# A nanobody against a Vibrio AlpA family regulator

How does a binder grip a surface that mixes carboxylates, amides and patches of nonpolar helix? Polar groups need well-placed partners to repay the water they lose, while nonpolar ones need a close fit. This site on an AlpA family transcriptional regulator from Vibrio demands both. Nothing here is measured: every structure and outcome is a computed prediction.

Target: MFTKHQISEILSISEGTIAKLPNFPEKIDSPYLSNLVLYKKDDVFTWLCNVINTREGCKHYQGEIEKERVIRLSELTGILNVSKSHIYAQIEKSNLPRPIKLGKRASGWLLSEINDTLLQSGLDEIA

Starting nanobody: QVQLVESGGGLVQAGGSLRLSCAASGFTSPIKGAYWYRQAPGKEREWVAAILYSSSYTEYADSVKGRFTISRDNAKNTVYLQMNSLKPEDTAVYYCYVLSRGQYWGQGTQVTVSA

Computed backbone of the complex, before any changes:
């Protein structure tokens, strides 16, 4: 089971944004706590795979979805020590994939996509 | 052994219909979703349709919305793609992709739509 906090950590979004995500899995009643909102892990990961697989102009997902997290643009500029404009230029040159759209104003990259880019550049992977 | 076998492709005139099937076998974990992709010669593989097994969710690429329908038959462990009002630009190899514990591909089936 995932809490809203755990989902917010994986997707790099606020807990309030979860309710705005298109086609997000239904919450379930907690058998232990009546105020705790829970989600099945498999449902959340299936949803994320579906977002990846149905994105326009993007390839299907192949990998270990349970090891993924979403890296937002602001975090990515910090990791790469470059401007937002530089990131957009790399997308246009096909050196970086287009970001995954989780919802309105919520987009980013998979951890695996960023690590592939870092490795191709001779840099250490991130967690 | 996990297998996905597509069938139902062929040659059809524009405006015609075809129904593709993707028969799944050998899965030890539940199937969570199924997808159809297609690849025309010299082009990247692109998503066509999606169905999730735990919900009523279906979705389609804009280019096929209203013409194609994805469905499944749990008793036969088979996913279908009904393709109506076919156009020459629908010509491609169609691939089934299944999400379970991992990700699995079929071999593809050729669809050719003549003018």
């Amino acid at each position: 089971m995932f809490t809203k906090h755990q989902i917010s950590e994986i997707l790099s979004i606020s807990e309030g944004t979860i309710a705005k995500l298109p086609n997000f899995p239904e919450k379930i009643d907690s058998p232990y706590l009546s105020n705790l909102v829970l989600y099945k892990k498999d449902d959340v990961f299936t949803w994320l795979c579906n977002v990846i697989n149905t994105r326009e102009g993007c390839k299907h997902y192949q990998g270990e979805i349970e090891k993924e997290r979403v890296i937002r643009l602001s975090e990515l500029t910090g990791i790469l020590n470059v401007s937002k404009s530089h990131i957009y230029a790399q997308i246009e040159k096909s050196n970086l994939p287009r970001p995954i759209k989780l919802g309105k104003r919520a987009s980013g990259w998979l951890l695996s996509e960023i690590n592939d880019t870092l490795l191709q550049s001779g840099l250490d992977e991130i967690a | 052994q996990v297998q996905l076998v597509e069938s139902g492709g062929g040659l059809v005139q524009a405006g015609g219909s075809l129904r593709l099937s993707c028969a799944a076998s050998g899965f030890t974990s539940p199937i969570k979703g199924a997808y159809w992709y297609r690849q025309a010669p010299g082009k990247e593989r692109e998503w066509v349709a999606a169905i999730l097994y735990s919900s009523s969710y279906t979705e389609y690429a804009d280019s096929v919305k209203g013409r194609f329908t994805i469905s499944r038959d749990n008793a036969k462990n088979t996913v279908y793609l009904q393709m109506n009002s076919l156009k020459p630009e629908d010509t491609a190899v169609y691939y089934c992709y299944v999400l379970s514990r991992g990700q699995y591909w079929g071999q593809g089936t050729q669809v050719t739509v003549s003018a």

Numbering runs sequentially along each chain, not by an antibody scheme. Each mutant is made from, and compared with, the incumbent, the best design so far.

## Around the target's Asn50, and out to CDR3

Problem: The binder's Tyr35, in CDR1, hydrogen-bonds to the target's Asn50 and lies against Asn53 and Thr54. What does Y35G do to binding?

Solution: It greatly impairs predicted binding, and no reliable pose emerges. Glycine gives up both ring and hydroxyl, probably leaving a gap against the helix.

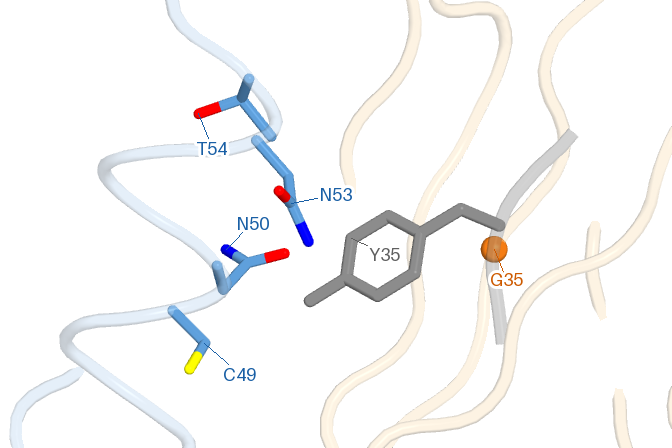
Y35G near the target's Asn50, Asn53 and Thr54, with the old side chain gray, the new residue orange and target residues blue. These views use one predicted model apiece and draw its polar contacts as dashes; the discussion ignores those that don't recur across predictions.

Problem: The binder's Leu52, in CDR2, rests against the target's Asn50. Say we introduce L52Y: gain, loss or no real change?

Solution: A predicted loss, with the docking left uncertain. The ring may be too bulky for the space leucine occupies.

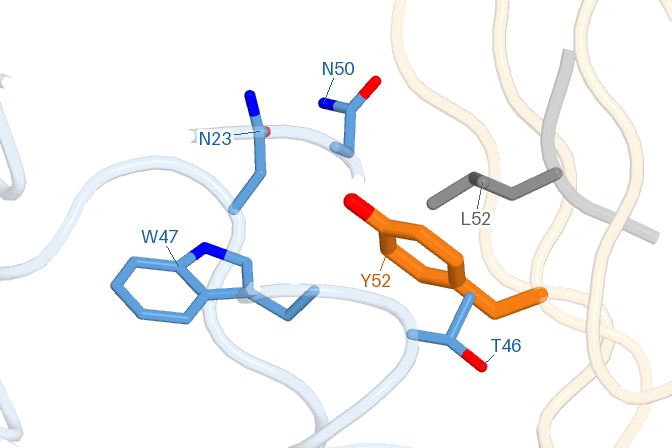
L52Y near the target's Thr46, Trp47 and Asn50.

Problem: The binder's Arg101, in CDR3, has no lasting contact with the target. How does R101K affect recognition?

Solution: Predicted recognition improves, and R101K joins the incumbent. Lysine keeps the positive charge and makes no lasting contact either. Elsewhere, the binder's Glu44 meets the target's Cys58, and Tyr35 leaves the target's Thr54. These contacts do not readily explain the gain.

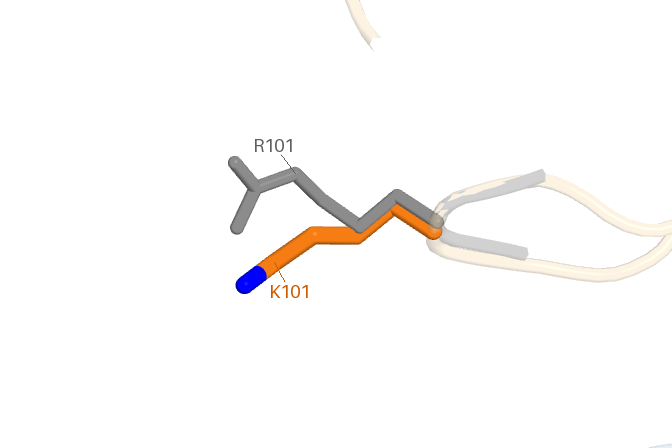
R101K, with no target residue close enough to draw.

Problem: The binder's Tyr35 still touches the target's Asn50 and Asn53, hydrogen-bonding to the former. Does the Y35F version bind better than the incumbent?

Solution: No, predicted binding declines sharply, and the pose is unresolved. Phenylalanine lacks only the hydroxyl, which suggests that the ring needs its hydrogen bond to sit on this polar patch.

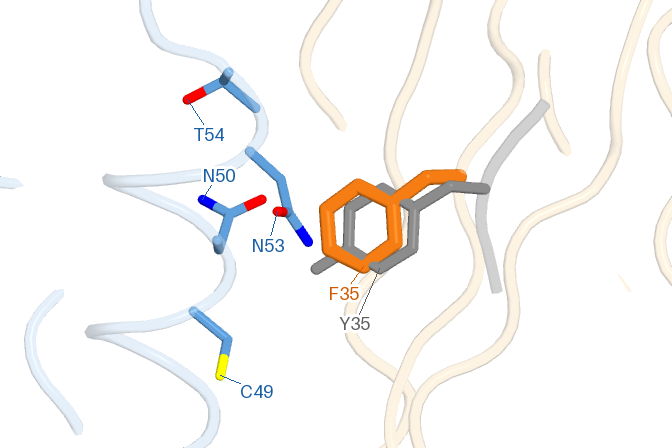
Y35F near the target's Cys49, Asn50 and Asn53.

Problem: The binder's Leu52 remains against the target's Asn50. Can I order L52F without worrying about losing binding?

Solution: No, binding is expected to drop steeply, with no trustworthy placement. Both aromatics have now lost ground, implicating the ring more than tyrosine's hydroxyl.

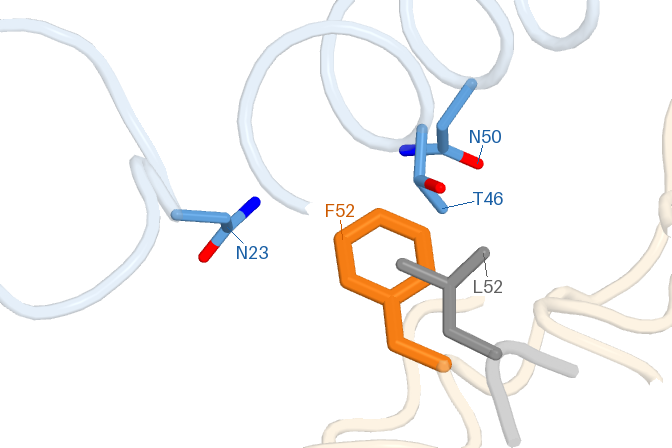
L52F near the target's Asn23, Thr46 and Asn50.

## The helix face and its edges

Problem: The binder's Leu99, in CDR3, nestles against the target's Thr46 and Cys49. Does L99I weaken or strengthen binding?

Solution: It weakens predicted binding greatly, leaving the docking in doubt. Isoleucine is equally large and greasy but branches nearer the backbone, so shape probably matters here.

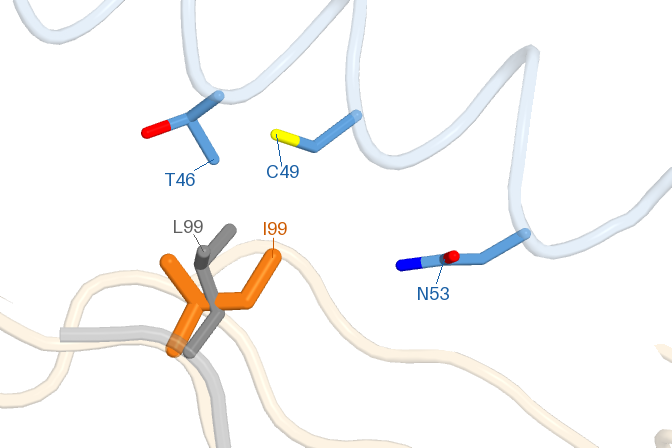
L99I near the target's Thr46, Cys49 and Asn53.

Problem: The binder's Leu52 leans on the target's Asn50. What does L52V do to binding?

Solution: It badly impairs predicted binding. Valine only grazes the target's Thr46 and Asn50. It seems too short to replace leucine's contact and has no polar group to compensate.

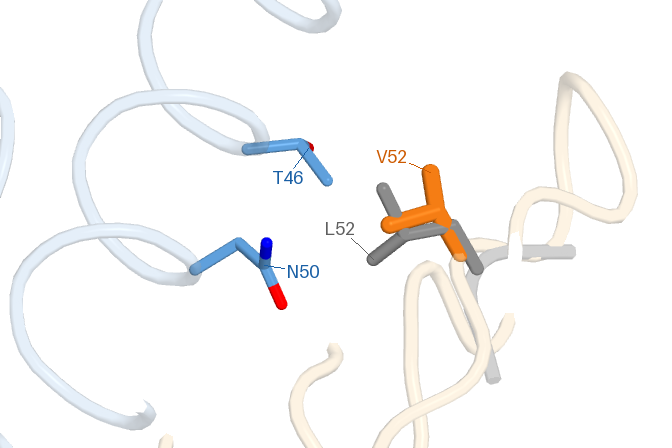
L52V near the target's Thr46 and Asn50.

Problem: In the incumbent, the binder's Tyr57, in CDR2, touches and hydrogen-bonds to the target's loop residue Asn23. With Y57G, is there gain, loss or no real change?

Solution: A large predicted loss. Glycine keeps no lasting contact. The binder's Lys32 now reaches the target's Thr46, and its Glu59 bonds to Asn50, but these apparently cannot replace the tyrosine.

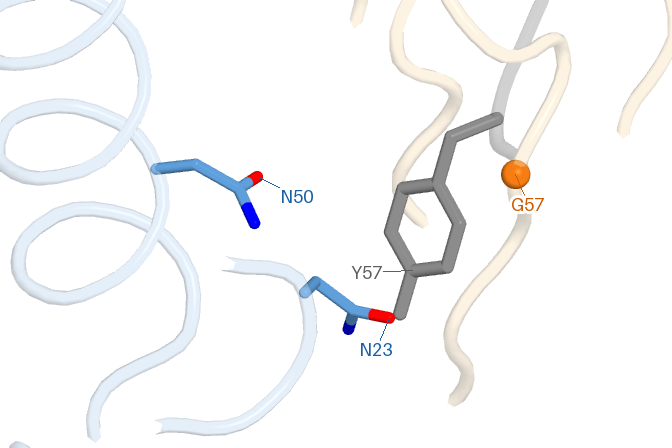
Y57G near the target's Asn23 and Asn50.

Problem: The binder's Lys32, in CDR1, lies against the target's Asp42 and forms a salt bridge with it. How does K32P affect recognition?

Solution: Predicted recognition suffers severely, and no dependable pose is found. Proline removes the charge and constrains the backbone; either could be responsible.

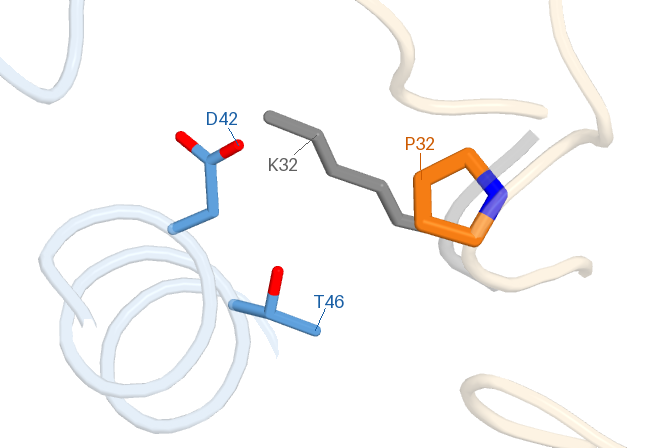
K32P, laid onto the earlier pose, near the target's Asp42 and Thr46.

Problem: The binder's Glu59, in CDR2, just brushes the target's Asn50 and Thr54. Does the E59Y version bind better than the incumbent?

Solution: No, predicted binding declines steeply. Tyrosine contacts the target's Asn23 and bonds to Asn50, but the pose shifts. The binder's Tyr35 loses its Asn50 bond and Asn53 contact, and its Tyr37 loses a bond to the Asn53 backbone. The new contacts seem to cost more valuable ones.

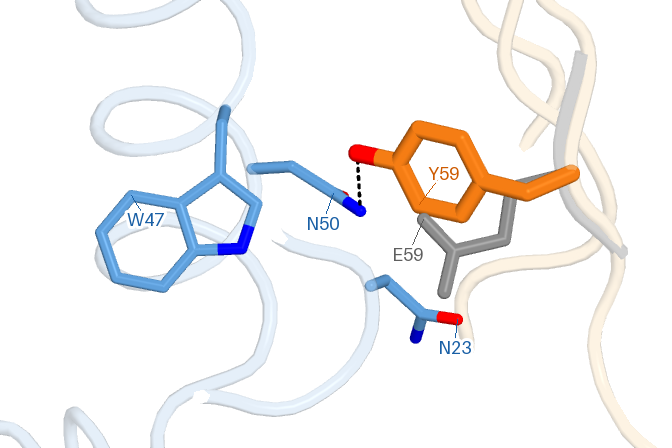
E59Y near the target's Asn23, Trp47 and Asn50, with the old binder laid onto the new pose.

## The target's loops at His60 and Asn23

Problem: The binder's Tyr97, in CDR3, touches the target's Asn53 and His60 and hydrogen-bonds to the Tyr61 backbone. Can I order Y97H without risking binding?

Solution: No, binding is expected to fall a long way. Histidine only skims the target's Asn53, and the pose moves. The binder's Tyr37, Glu44 and Gln103 lose contact with His60, Cys58 and Tyr61, respectively. The shorter ring probably cannot reach this loop.

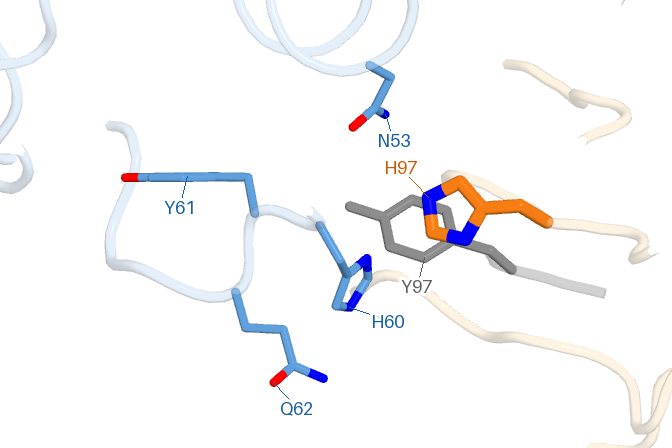
Y97H near the target's Asn53, His60 and Tyr61.

Problem: The binder's Tyr97 links the target's Asn53 to His60 and Tyr61. Does Y97L weaken or strengthen binding?

Solution: It weakens predicted binding, though less than histidine does. Leucine also hardly reaches the target's Asn53. The binder's Gln103 gains a bond to Asn53 but loses its Tyr61 contact and a backbone bond to Gln62, while Glu44 leaves the target's Cys58. Both replacements suggest that tyrosine's reach matters.

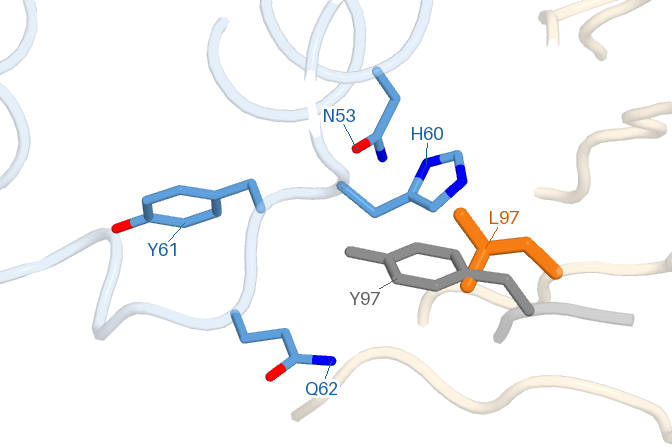
Y97L near the target's Asn53, Tyr61 and Gln62.

Problem: The binder's Tyr57 offers the target's Asn23 both contact and a hydrogen bond. What does Y57F do to binding?

Solution: It impairs predicted binding, less severely than glycine. The ring still meets Asn23, without the bond. The binder's Tyr35 regains the target's Thr54, and Glu44 loses Cys58. Ring and hydroxyl each appear to contribute.

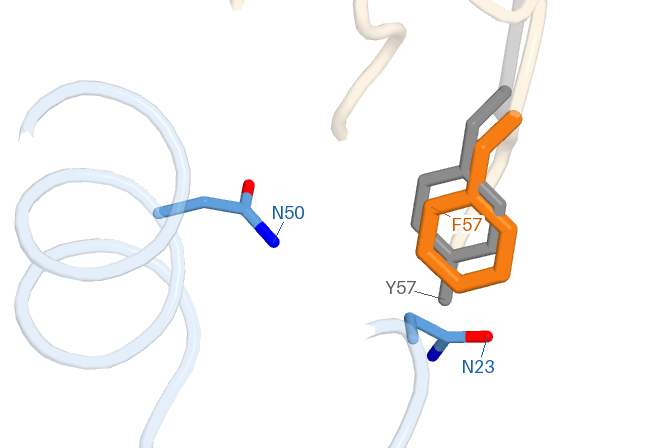
Y57F near the target's Asn23 and Asn50.

## CDR2 along the target helix

Problem: The binder's Leu52 still contacts the target's Asn50. Say we try L52Y again, now alongside Lys101: gain, loss or no real change?

Solution: A large predicted loss, again without a credible pose. The ring seems poorly accommodated in either background.

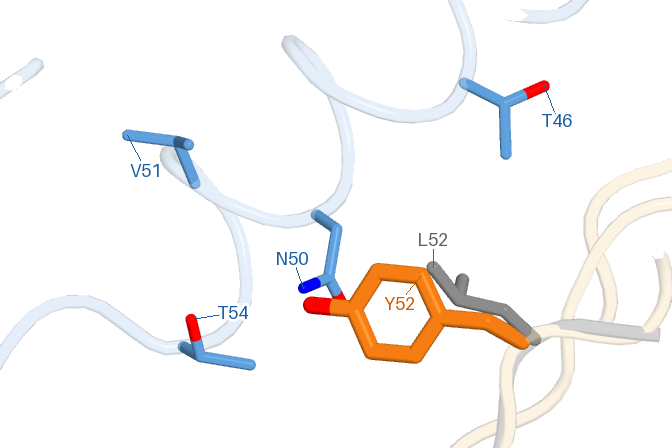
L52Y, laid onto the earlier pose, near the target's Thr46, Asn50 and Thr54.

Problem: The target's Asn50 is the only steady partner of the binder's Leu52. How does L52S affect recognition?

Solution: Predicted recognition improves, and L52S joins R101K in the incumbent. The pose shifts, bringing serine against the target's Asp42, Asp43 and Thr46, with a hydrogen bond to Asp43. The binder's Tyr35 trades its Asn50 bond and Asn53 contact for contact with Thr46 and a bond to that residue's backbone. The binder's Trp47 bonds to Asn50, while Lys32 loses its Asp42 salt bridge. Since valine loses ground, smallness alone seems insufficient; a compact hydrogen-bond donor probably suits the acidic patch.

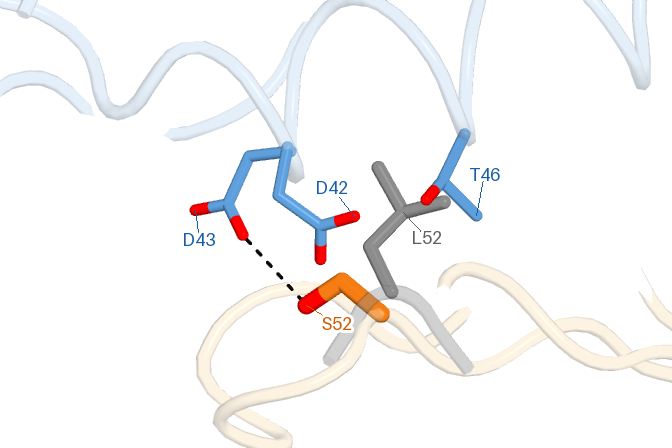
L52S near the target's Asp42, Asp43 and Thr46, with the old binder laid onto the new pose.

Problem: The binder's Tyr53, in CDR2, now hydrogen-bonds through its backbone to the target's Asp42. Does the Y53W version bind better than the incumbent?

Solution: Yes, predicted binding improves, and Y53W is kept. Tryptophan itself makes no lasting contact, but the binder's Lys32 gains contacts with the target's Phe45 and Ile65 and a backbone bond to Thr46. The binder's Trp47 and Ser54 lose bonds to Asn50 and Lys40, respectively, and Ser52 leaves Thr46. The benefit may be indirect, through reseating CDR1.

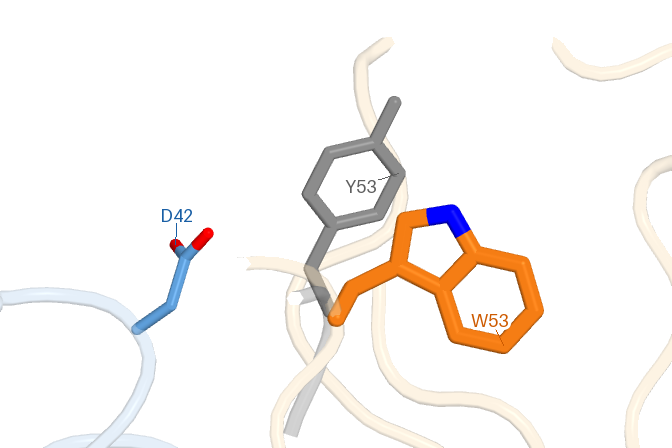
Y53W near the target's Asp42.

## What this target wants

The best design carries L52S+Y53W+R101K. It is predicted to bind far better than the start, with a confidently modelled interface.

Final nanobody: QVQLVESGGGLVQAGGSLRLSCAASGFTSPIKGAYWYRQAPGKEREWVAAISWSSSYTEYADSVKGRFTISRDNAKNTVYLQMNSLKPEDTAVYYCYVLSKGQYWGQGTQVTVSA

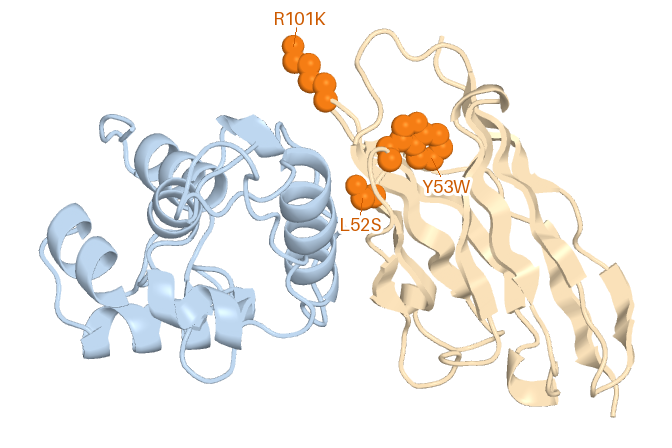
The final complex, with the target pale blue, the binder pale orange and side chains that differ from the start as orange spheres.

The predictions favor small hydroxyl-bearing side chains at the target's acidic patch: the binder's Ser52 bonds to Asp43, and Ser54 to Asp42. Along the helix they favor tyrosines, with Tyr35 bonding to the target's Thr46 backbone, Tyr97 bonding to Asn53, and Tyr57 covering Pro25, Asp43, Thr46 and Trp47.

The target's nonpolar Phe45, Cys49 and Ile65 suit the binder's Leu99. Lys32 shares Phe45 and Ile65 and pairs its charge with the target's Glu66, while Glu59 bonds to the target's Asn23 and Asn50. The binder's Tyr37, Gln103 and Trp105 hold the target loop from His60 to Gly63. Trp53 is favored despite lacking direct contact, as is Lys101, which ends up against the target's Glu64.

The predictions argue against aromatics or valine at binder position 52, proline at 32, tyrosine at 59, isoleucine at 99, and shortening the tyrosines at 35, 57 and 97 or removing their hydroxyls. These warnings all come from before L52S shifts the pose, so they are less certain in the final arrangement.